# Shaping a nanobody against a YdhG-like domain

The target is a YdhG-like domain-containing protein from Gammaproteobacteria.

Target sequence: MTSKKFNSVEDYLSSLDSKQGNTLRDVIDVILKNFPDLDCKLSWNVPQICRGSDYVFGVSALKNHLALAPWSAKVVEDFKARLESEGYIVKKNLFQIPNDWKIDEKLLTDLVTARIAELD

Starting nanobody, numbered sequentially rather than by an antibody scheme: EVQLVESGGGLVQPGGSLRLSCAASGFTFDFDPMSWVRQAPGKGLEWVATILEFFGYIDYVDSVKGRFTISRDNAKKSLYLQMNSLRAEDTAVYYCARLSGDSHLIEYRGQGTLVTVSS

Computed backbone of the complex, before any changes:
Amino acid sequence: MTSKKFNSVEDYLSSLDSKQGNTLRDVIDVILKNFPDLDCKLSWNVPQICRGSDYVFGVSALKNHLALAPWSAKVVEDFKARLESEGYIVKKNLFQIPNDWKIDEKLLTDLVTARIAELD
Amino acid sequence: EVQLVESGGGLVQPGGSLRLSCAASGFTFDFDPMSWVRQAPGKGLEWVATILEFFGYIDYVDSVKGRFTISRDNAKKSLYLQMNSLRAEDTAVYYCARLSGDSHLIEYRGQGTLVTVSS
Repeated sequence: MTSKKFNSVEDYLSSLDSKQGNTLRDVIDVILKNFPDLDCKLSWNVPQICRGSDYVFGVSALKNHLALAPWSAKVVEDFKARLESEGYIVKKNLFQIPNDWKIDEKLLTDLVTARIAELD
Repeated sequence: EVQLVESGGGLVQPGGSLRLSCAASGFTFDFDPMSWVRQAPGKGLEWVATILEFFGYIDYVDSVKGRFTISRDNAKKSLYLQMNSLRAEDTAVYYCARLSGDSHLIEYRGQGTLVTVSS
């Protein structure tokens, strides 16, 4: 089975079902708006939000859901109770959101803040 | 202290198989992307494969696609490379590595394990 390789964040997002692509673009846009020192690039074949060479937050689309990863198993563990109480499926390094997720700006901001605190 | 220790190398005939192992310590193995790189005699380092756990990302250099399989066991903090249908050109010292981003710059690597494919 041949995996497609993407050339850019826009190439990746455009390859997705429109609902998935729009949702991931909104996630990225909210994070970059609230953390203007971060940049988004394609790395490991998916969009990655970085501070210089440090990975902060990654997103990807899977068959039936989207994955959000704050690049820290500890951040995911610290947020696990909150995420599960709000109905998310939580894995060790990420949590899952629906393809048409209503953006929770406070959750995204809190996750990224926690990850940045680890880097500082 | 980050440590990566490779094992499983040896002498094998063309067409044969070997399974390389890498034991990791000194970092949160479950999260970090991990790679195999190799160095043939008298050559530079060549990236072979990378696995990134949290996106299910797996990729290989073209010359080994379909023959090599990278995998990991996070409970054992171990990385593996199953090498099938080996060829003489696969002869190299194989290193388990953590690379800096997608740039293939080596952040850490072990001492390596020698694979020799020869009749």

None of these binders has been made or tested, and their structures and binding outcomes alike are computed predictions.

## The CDR1 and CDR2 loops

If we drop E53M+Y57N from the panel, do we miss a better binder? No, predicted binding declines, so the start remains the working design. In CDR2, E53 makes no steady contact, while Y57 lies against the target's W44 and N45. The variant has no reliable placement on the target. Losing the tyrosine ring is the likelier cause, though the pair does not isolate it.

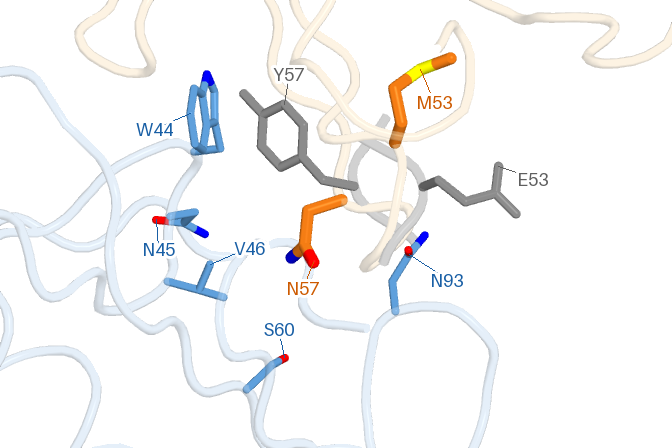
Y57N+E53M, with old side chains in gray, new ones in orange, and target residues including W44 and N45 in blue. Here and below, any dashes link polar atoms that lie close in one sampled model; the description keeps to bonds found in a majority of the models.

Does F31I+P33M damage binding? It does in the prediction, and we keep the start. In CDR1, F31 rests on the target's W71, S72 and N93, and P33 on its W44. Trading both rings for open chains may spoil the fit or loosen the loop, but the new binding mode is too uncertain to tell.

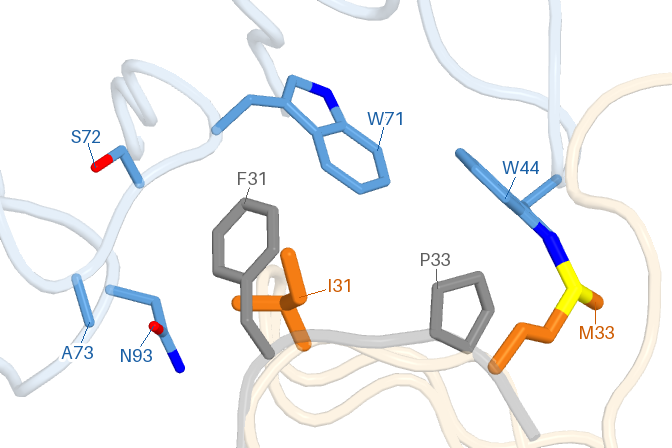
F31I+P33M beside target residues W44, W71, S72 and N93.

Should we consider F54I+G56F a downgrade? No, it is a predicted upgrade and becomes the working design. In CDR2, I54 keeps the target's A69 and N93 but lets go of W71, and the binder's F55 loses target S60. Position 56, without steady contact as glycine, now reaches target L62. This added hydrophobic contact plausibly outweighs the losses.

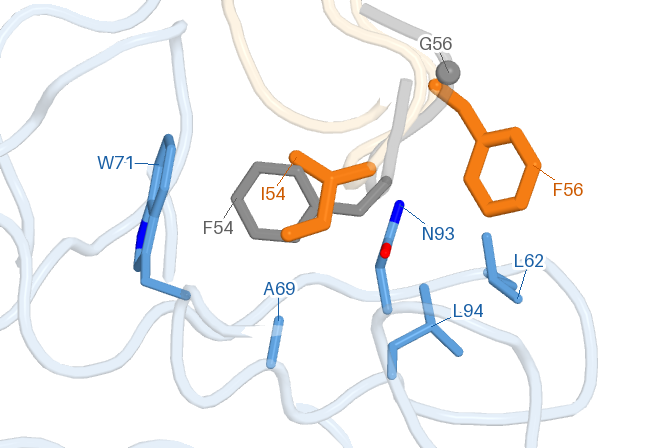
F54I+G56F with target residues L62, A69, W71 and N93.

How does F31E+F55V compare with the working design? Its predicted affinity falls far short. The binder's F31 covers target W71, S72, A73 and N93, while F55 fits among target V46, Q48, G58, A69 and W71. No convincing complex emerges afterward. Burying a carboxylate could be costly, as could valine's branched shape, and we cannot separate the two.

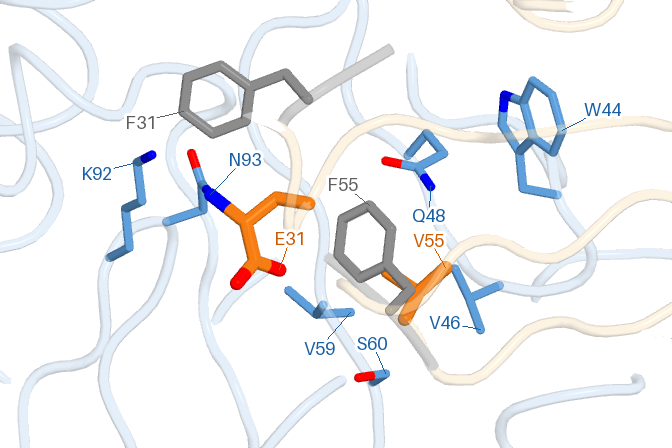
F55V+F31E near target residues V46, Q48, K92 and N93.

## CDR2 and the edge of CDR3

Would leaving out F56G+D102N cost us a better binder? No, modelled binding is about the same, and the working design stays. G56 gives up target L62. In CDR3, D102 hydrogen-bonds to target S43, touches W44 and has a backbone hydrogen bond to Y55; N102 instead leans on target S53, while the binder's H104 picks up W44. Gains and losses may cancel, or each may matter little here.

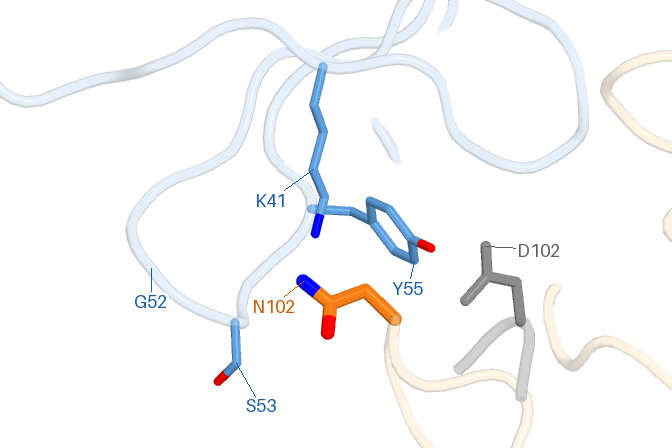
D102N with target residues K41, S53 and Y55, the old binder laid onto the new pose.

Is P33T+F55D+Y57L harmful? Yes, predicted binding suffers badly. The binder's P33 and Y57 both meet target W44, and F55 occupies the largely nonpolar patch around target V46 and A69. The variant cannot be placed with confidence. It may both thin the cover over the tryptophan and push a charge where water cannot easily follow.

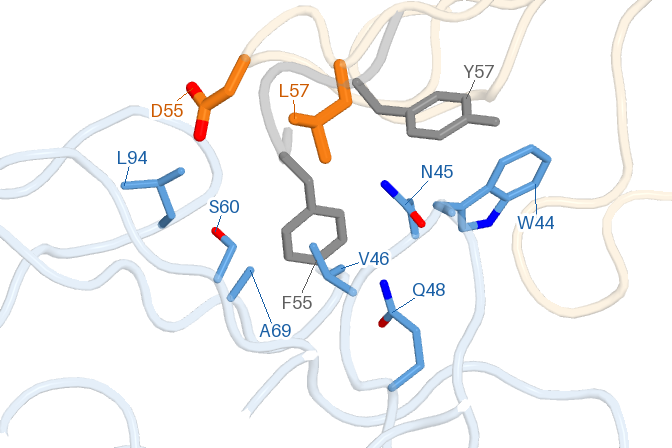
F55D+Y57L with target residues W44, N45, V46 and A69, the variant laid onto the earlier pose.

Is I54N+F55L a step down from the working design? Yes, a large one in the prediction. These CDR2 neighbours share the target's A69, with I54 also touching N93, and their replacements yield no dependable pose. Leucine keeps position 55 hydrophobic, so that property alone does not secure the interface. The trouble could be its shape or the polar amide at 54.

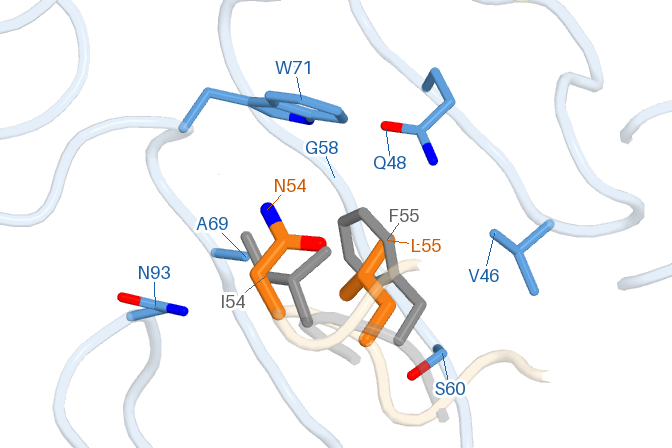
F55L+I54N among target residues V46, A69, W71 and N93.

Where does Y57K+G101A stand against the working design? It falls short in computed affinity, and its position on the target is uncertain. Lysine is probably a poor substitute for the flat ring of Y57 against target W44 and N45. In CDR3, G101 only grazes target W44 and Y55, and we cannot tell what the added methyl group does.

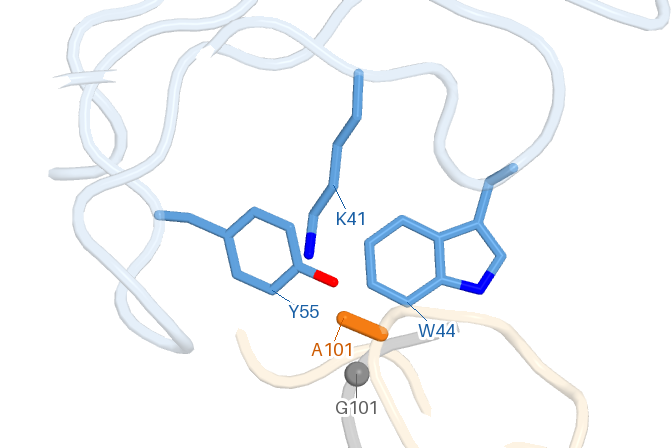
G101A beside target residues K41, W44 and Y55.

Suppose we discard F31R+L52T+I54V: is a better binder lost? No, predicted binding drops steeply, with no trustworthy pose to inspect. In the working design, F31 and L52 both touch target W71, L52 also meets W44, and I54 touches A69 and N93. Adding a charge while shortening the CDR2 side chains probably erodes this nonpolar packing.

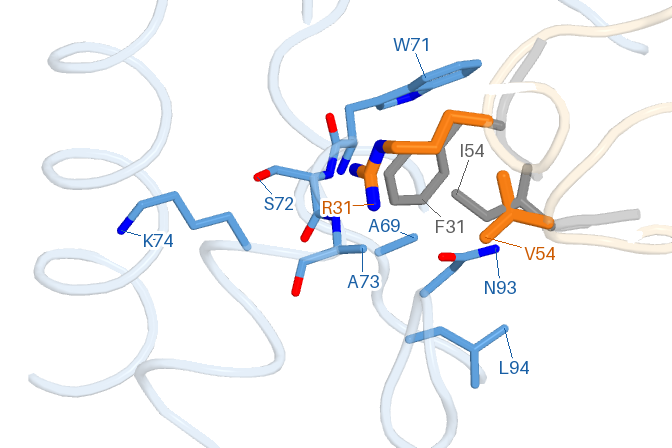
F31R+I54V with target residues A69, W71 and N93, the variant laid onto the earlier pose.

## Around the target's tryptophans

Does D30Y+G101L weaken binding? It doesn't; predicted binding improves, and both replacements are carried forward. In CDR1, position 30 trades a salt bridge with target K92 for packing and a hydrogen bond with N93. Where glycine made only glancing contact, L101 nestles against target W44, Y55 and W71, with backbone hydrogen bonds to W44 and Y55.

Elsewhere, the binder's I54 regains target W71, and D102 leaves target S43 and W44 for S53 and a salt bridge with K41. Leucine filling an aromatic hollow is an attractive explanation, although the replacements arrive together.

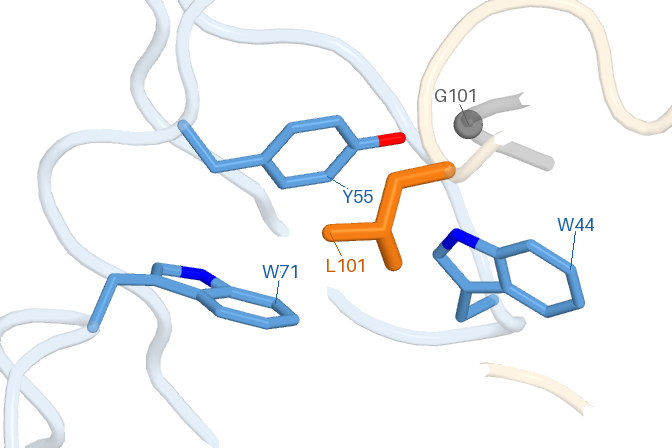
G101L among target residues W44, Y55 and W71.

Should T50I+Y57D count as a downgrade? Yes, a severe one in modelled binding, and no clear pose remains. Both T50 and Y57 in CDR2 rest against target W44. Asparagine, leucine, lysine and aspartate at 57 have now all appeared in poorer variants, which suggests that the ring matters, though each came with other changes.

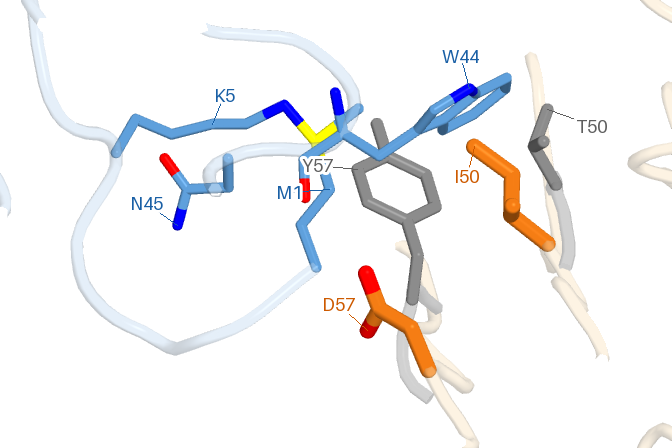
Y57D+T50I near target residues K5, W44 and N45.

How does F31L+F55S+D102N measure up? It far outperforms the working design in predicted affinity and takes its place. L31 retains target W71 from phenylalanine's broader footprint. S55 merely brushes target W44, V46, Q48 and S60, but the neighbouring F56 gains target S60 and A67. N102 exchanges the salt bridge with target K41 for a hydrogen bond to the S53 backbone, and the binder's H104 loses a hydrogen bond to target S43.

So the ring at 55 is dispensable here, despite the earlier poor variants that lacked it. Perhaps a small, neutral serine lets F56 settle closer, though no single replacement can claim the gain.

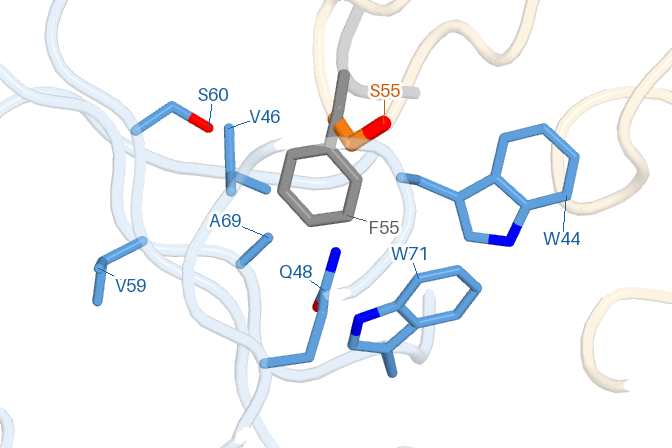
F55S with target residues W44, V46, Q48 and S60.

Would we overlook a better binder by dropping I54M+D59E? No, expected binding falls sharply, and the complex becomes uncertain. In CDR2, I54 fits against target A69, W71 and N93, and D59 forms a salt bridge with target K5. Both replacements preserve the chemistry while lengthening the side chain, so geometry appears to matter at one site or both.

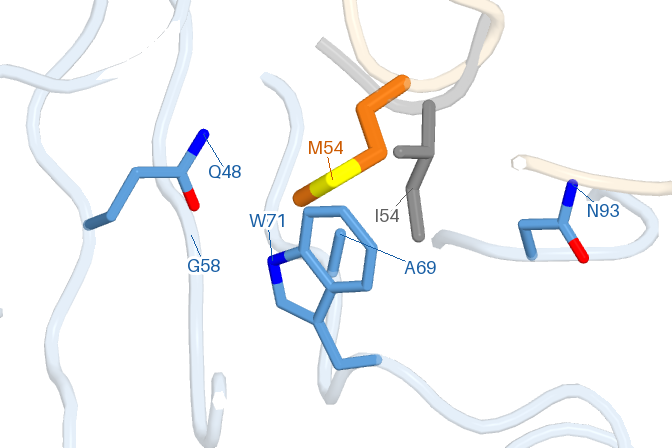
I54M with target residues A69, W71 and N93, the variant laid onto the earlier pose.

## CDR3 and the flanks of the site

Does F56G+L101G+H104R hurt binding? Yes, the predicted loss is large, and the variant finds no secure placement. The glycines remove F56 from target S60, L62, A67 and L94, and L101 from the aromatic hollow. Arginine meanwhile replaces a histidine lying on target W44. Lost packing is a reasonable inference, but we cannot divide the blame.

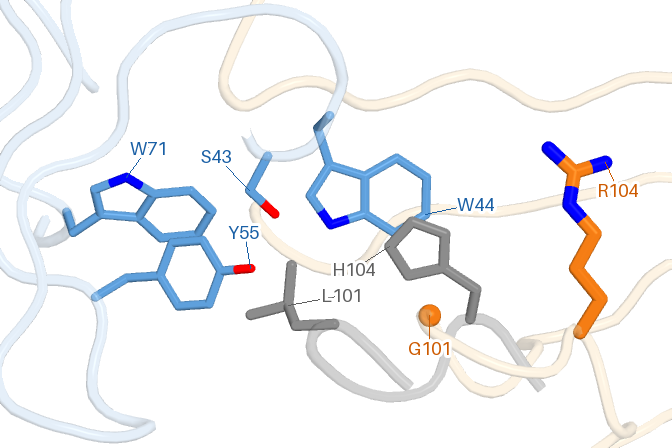
L101G+H104R with target residues W44, Y55 and W71, the variant laid onto the earlier pose.

Is I54M+F56M a step backward? Yes, a long one in computed binding, with no reliable new contacts to read. Methionine is hydrophobic, yet its flexible chain may reproduce neither branched I54 against target A69 and W71 nor flat F56 against target L62 and L94. I54M has now featured in two large losses, though never alone.

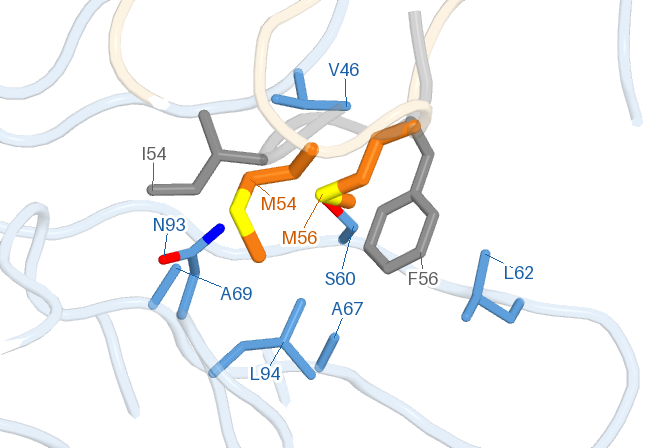
F56M+I54M with target residues L62, A67, A69 and L94, the variant laid onto the earlier pose.

How does L101T+N102G compare with the working design? It falls well short in predicted affinity, and its pose is unresolved. Threonine offers the target's W44, Y55 and W71 less nonpolar surface than leucine does. Glycine removes the amide that bonds to target S53 and may also make CDR3 too flexible.

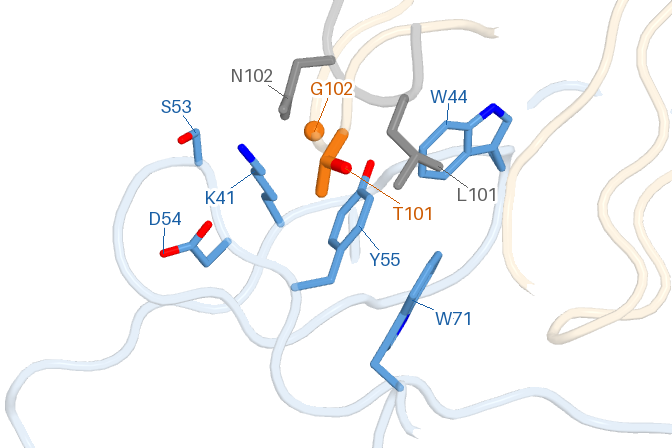
L101T+N102G beside target residues W44, S53, Y55 and W71.

If we set Y30L+N102G aside, do we pass up a better binder? No, modelled binding is much poorer. Y30 lies on target A73 and N93, whereas L30 lies on K92 and N93. G102 loses the hydrogen bond to target S53 and only skims Y55. Sharing N102G with the previous variant makes that replacement a suspect, without isolating it.

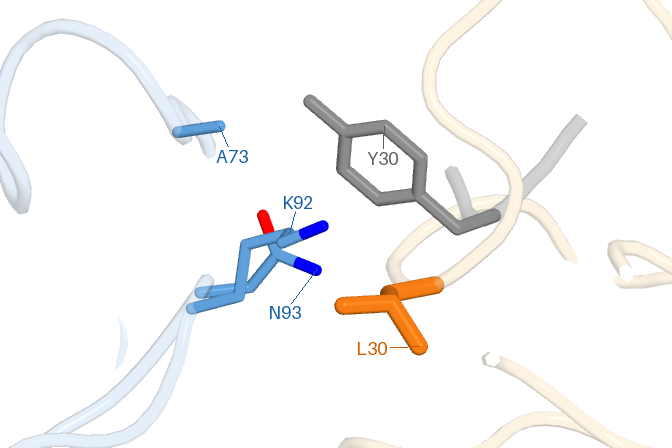
Y30L with target residues A73, K92 and N93.

Does Y30D+L105E impair binding? It doesn't; predicted binding improves, and this becomes the working design. Position 30 gives up target A73 and N93 and recovers its original salt bridge with K92. Position 105 in CDR3 has no steady contact before or after, so contacts cannot explain any part it plays. The result hints that the earlier gain from D30Y+G101L owed more to the leucine.

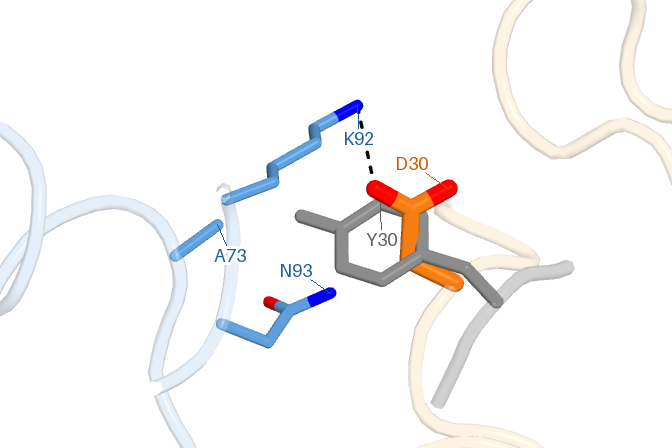
Y30D beside target residues A73, K92 and N93.

Ought we to call F56G+H104R a downgrade? Yes, a major one in the prediction, and the working design stands. The variant removes the rings that meet the target's L62 patch and W44, and it has no well-defined pose. F56G was tolerated alongside D102N when F55 was present, so either F56 has since become more important or arginine at 104 is costly, or both.

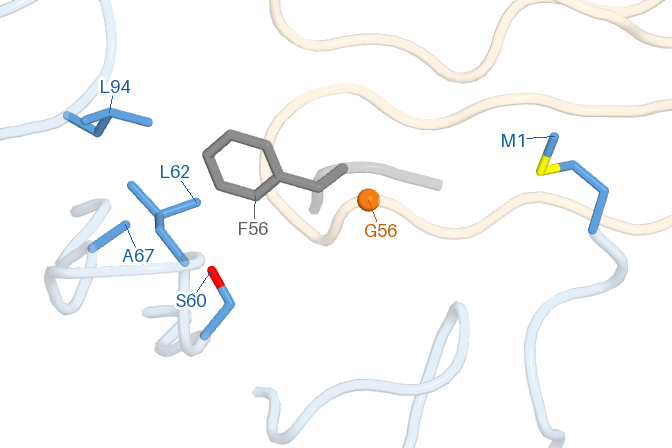
F56G with target residues S60, L62, A67 and L94.

## What this target wants from a binder

The best design overall carries F31L+F54I+F55S+G56F+G101L+D102N+L105E. It is predicted to bind far better than the start, and its interface is modelled with confidence.

Final sequence: EVQLVESGGGLVQPGGSLRLSCAASGFTFDLDPMSWVRQAPGKGLEWVATILEISFYIDYVDSVKGRFTISRDNAKKSLYLQMNSLRAEDTAVYYCARLSLNSHEIEYRGQGTLVTVSS

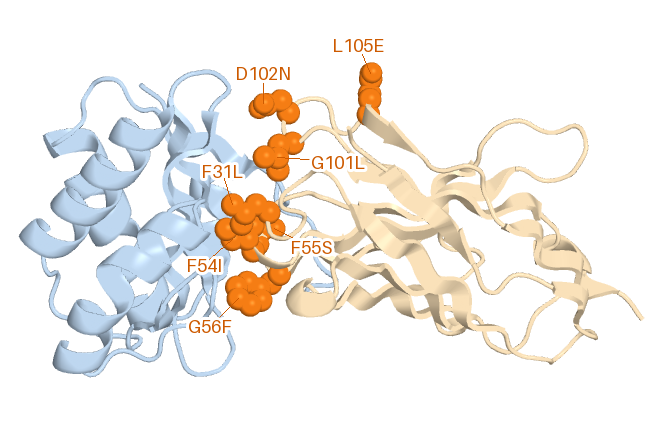
The whole final complex, with the target pale blue, the binder pale orange, and side chains that differ from the start as orange spheres.

The predictions favor close packing around the target's W44 and W71. The binder's P33, T50, L52, Y57 and H104 surround W44, while L31 and I54 meet W71 and N93. Leucine at 101 spans both tryptophans and target Y55. In CDR2, the favored combination is branched isoleucine at 54, a small serine at 55 that hydrogen-bonds to the target's W44 backbone, and phenylalanine at 56 against target S60, L62, A67 and L94.

Around this core, they favor aspartates at 30 and 59, paired with target K92 and K5, and asparagine at 102, bonded to the target's S53 backbone. They disfavor variants that put a charge at 31, remove the ring at 57, or bring methionine to 54, glycine to 102 or arginine to 104, as well as those that shrink L101 or replace F56 once S55 is in place. Every variant changes several residues at once, so these preferences are best trusted in combination.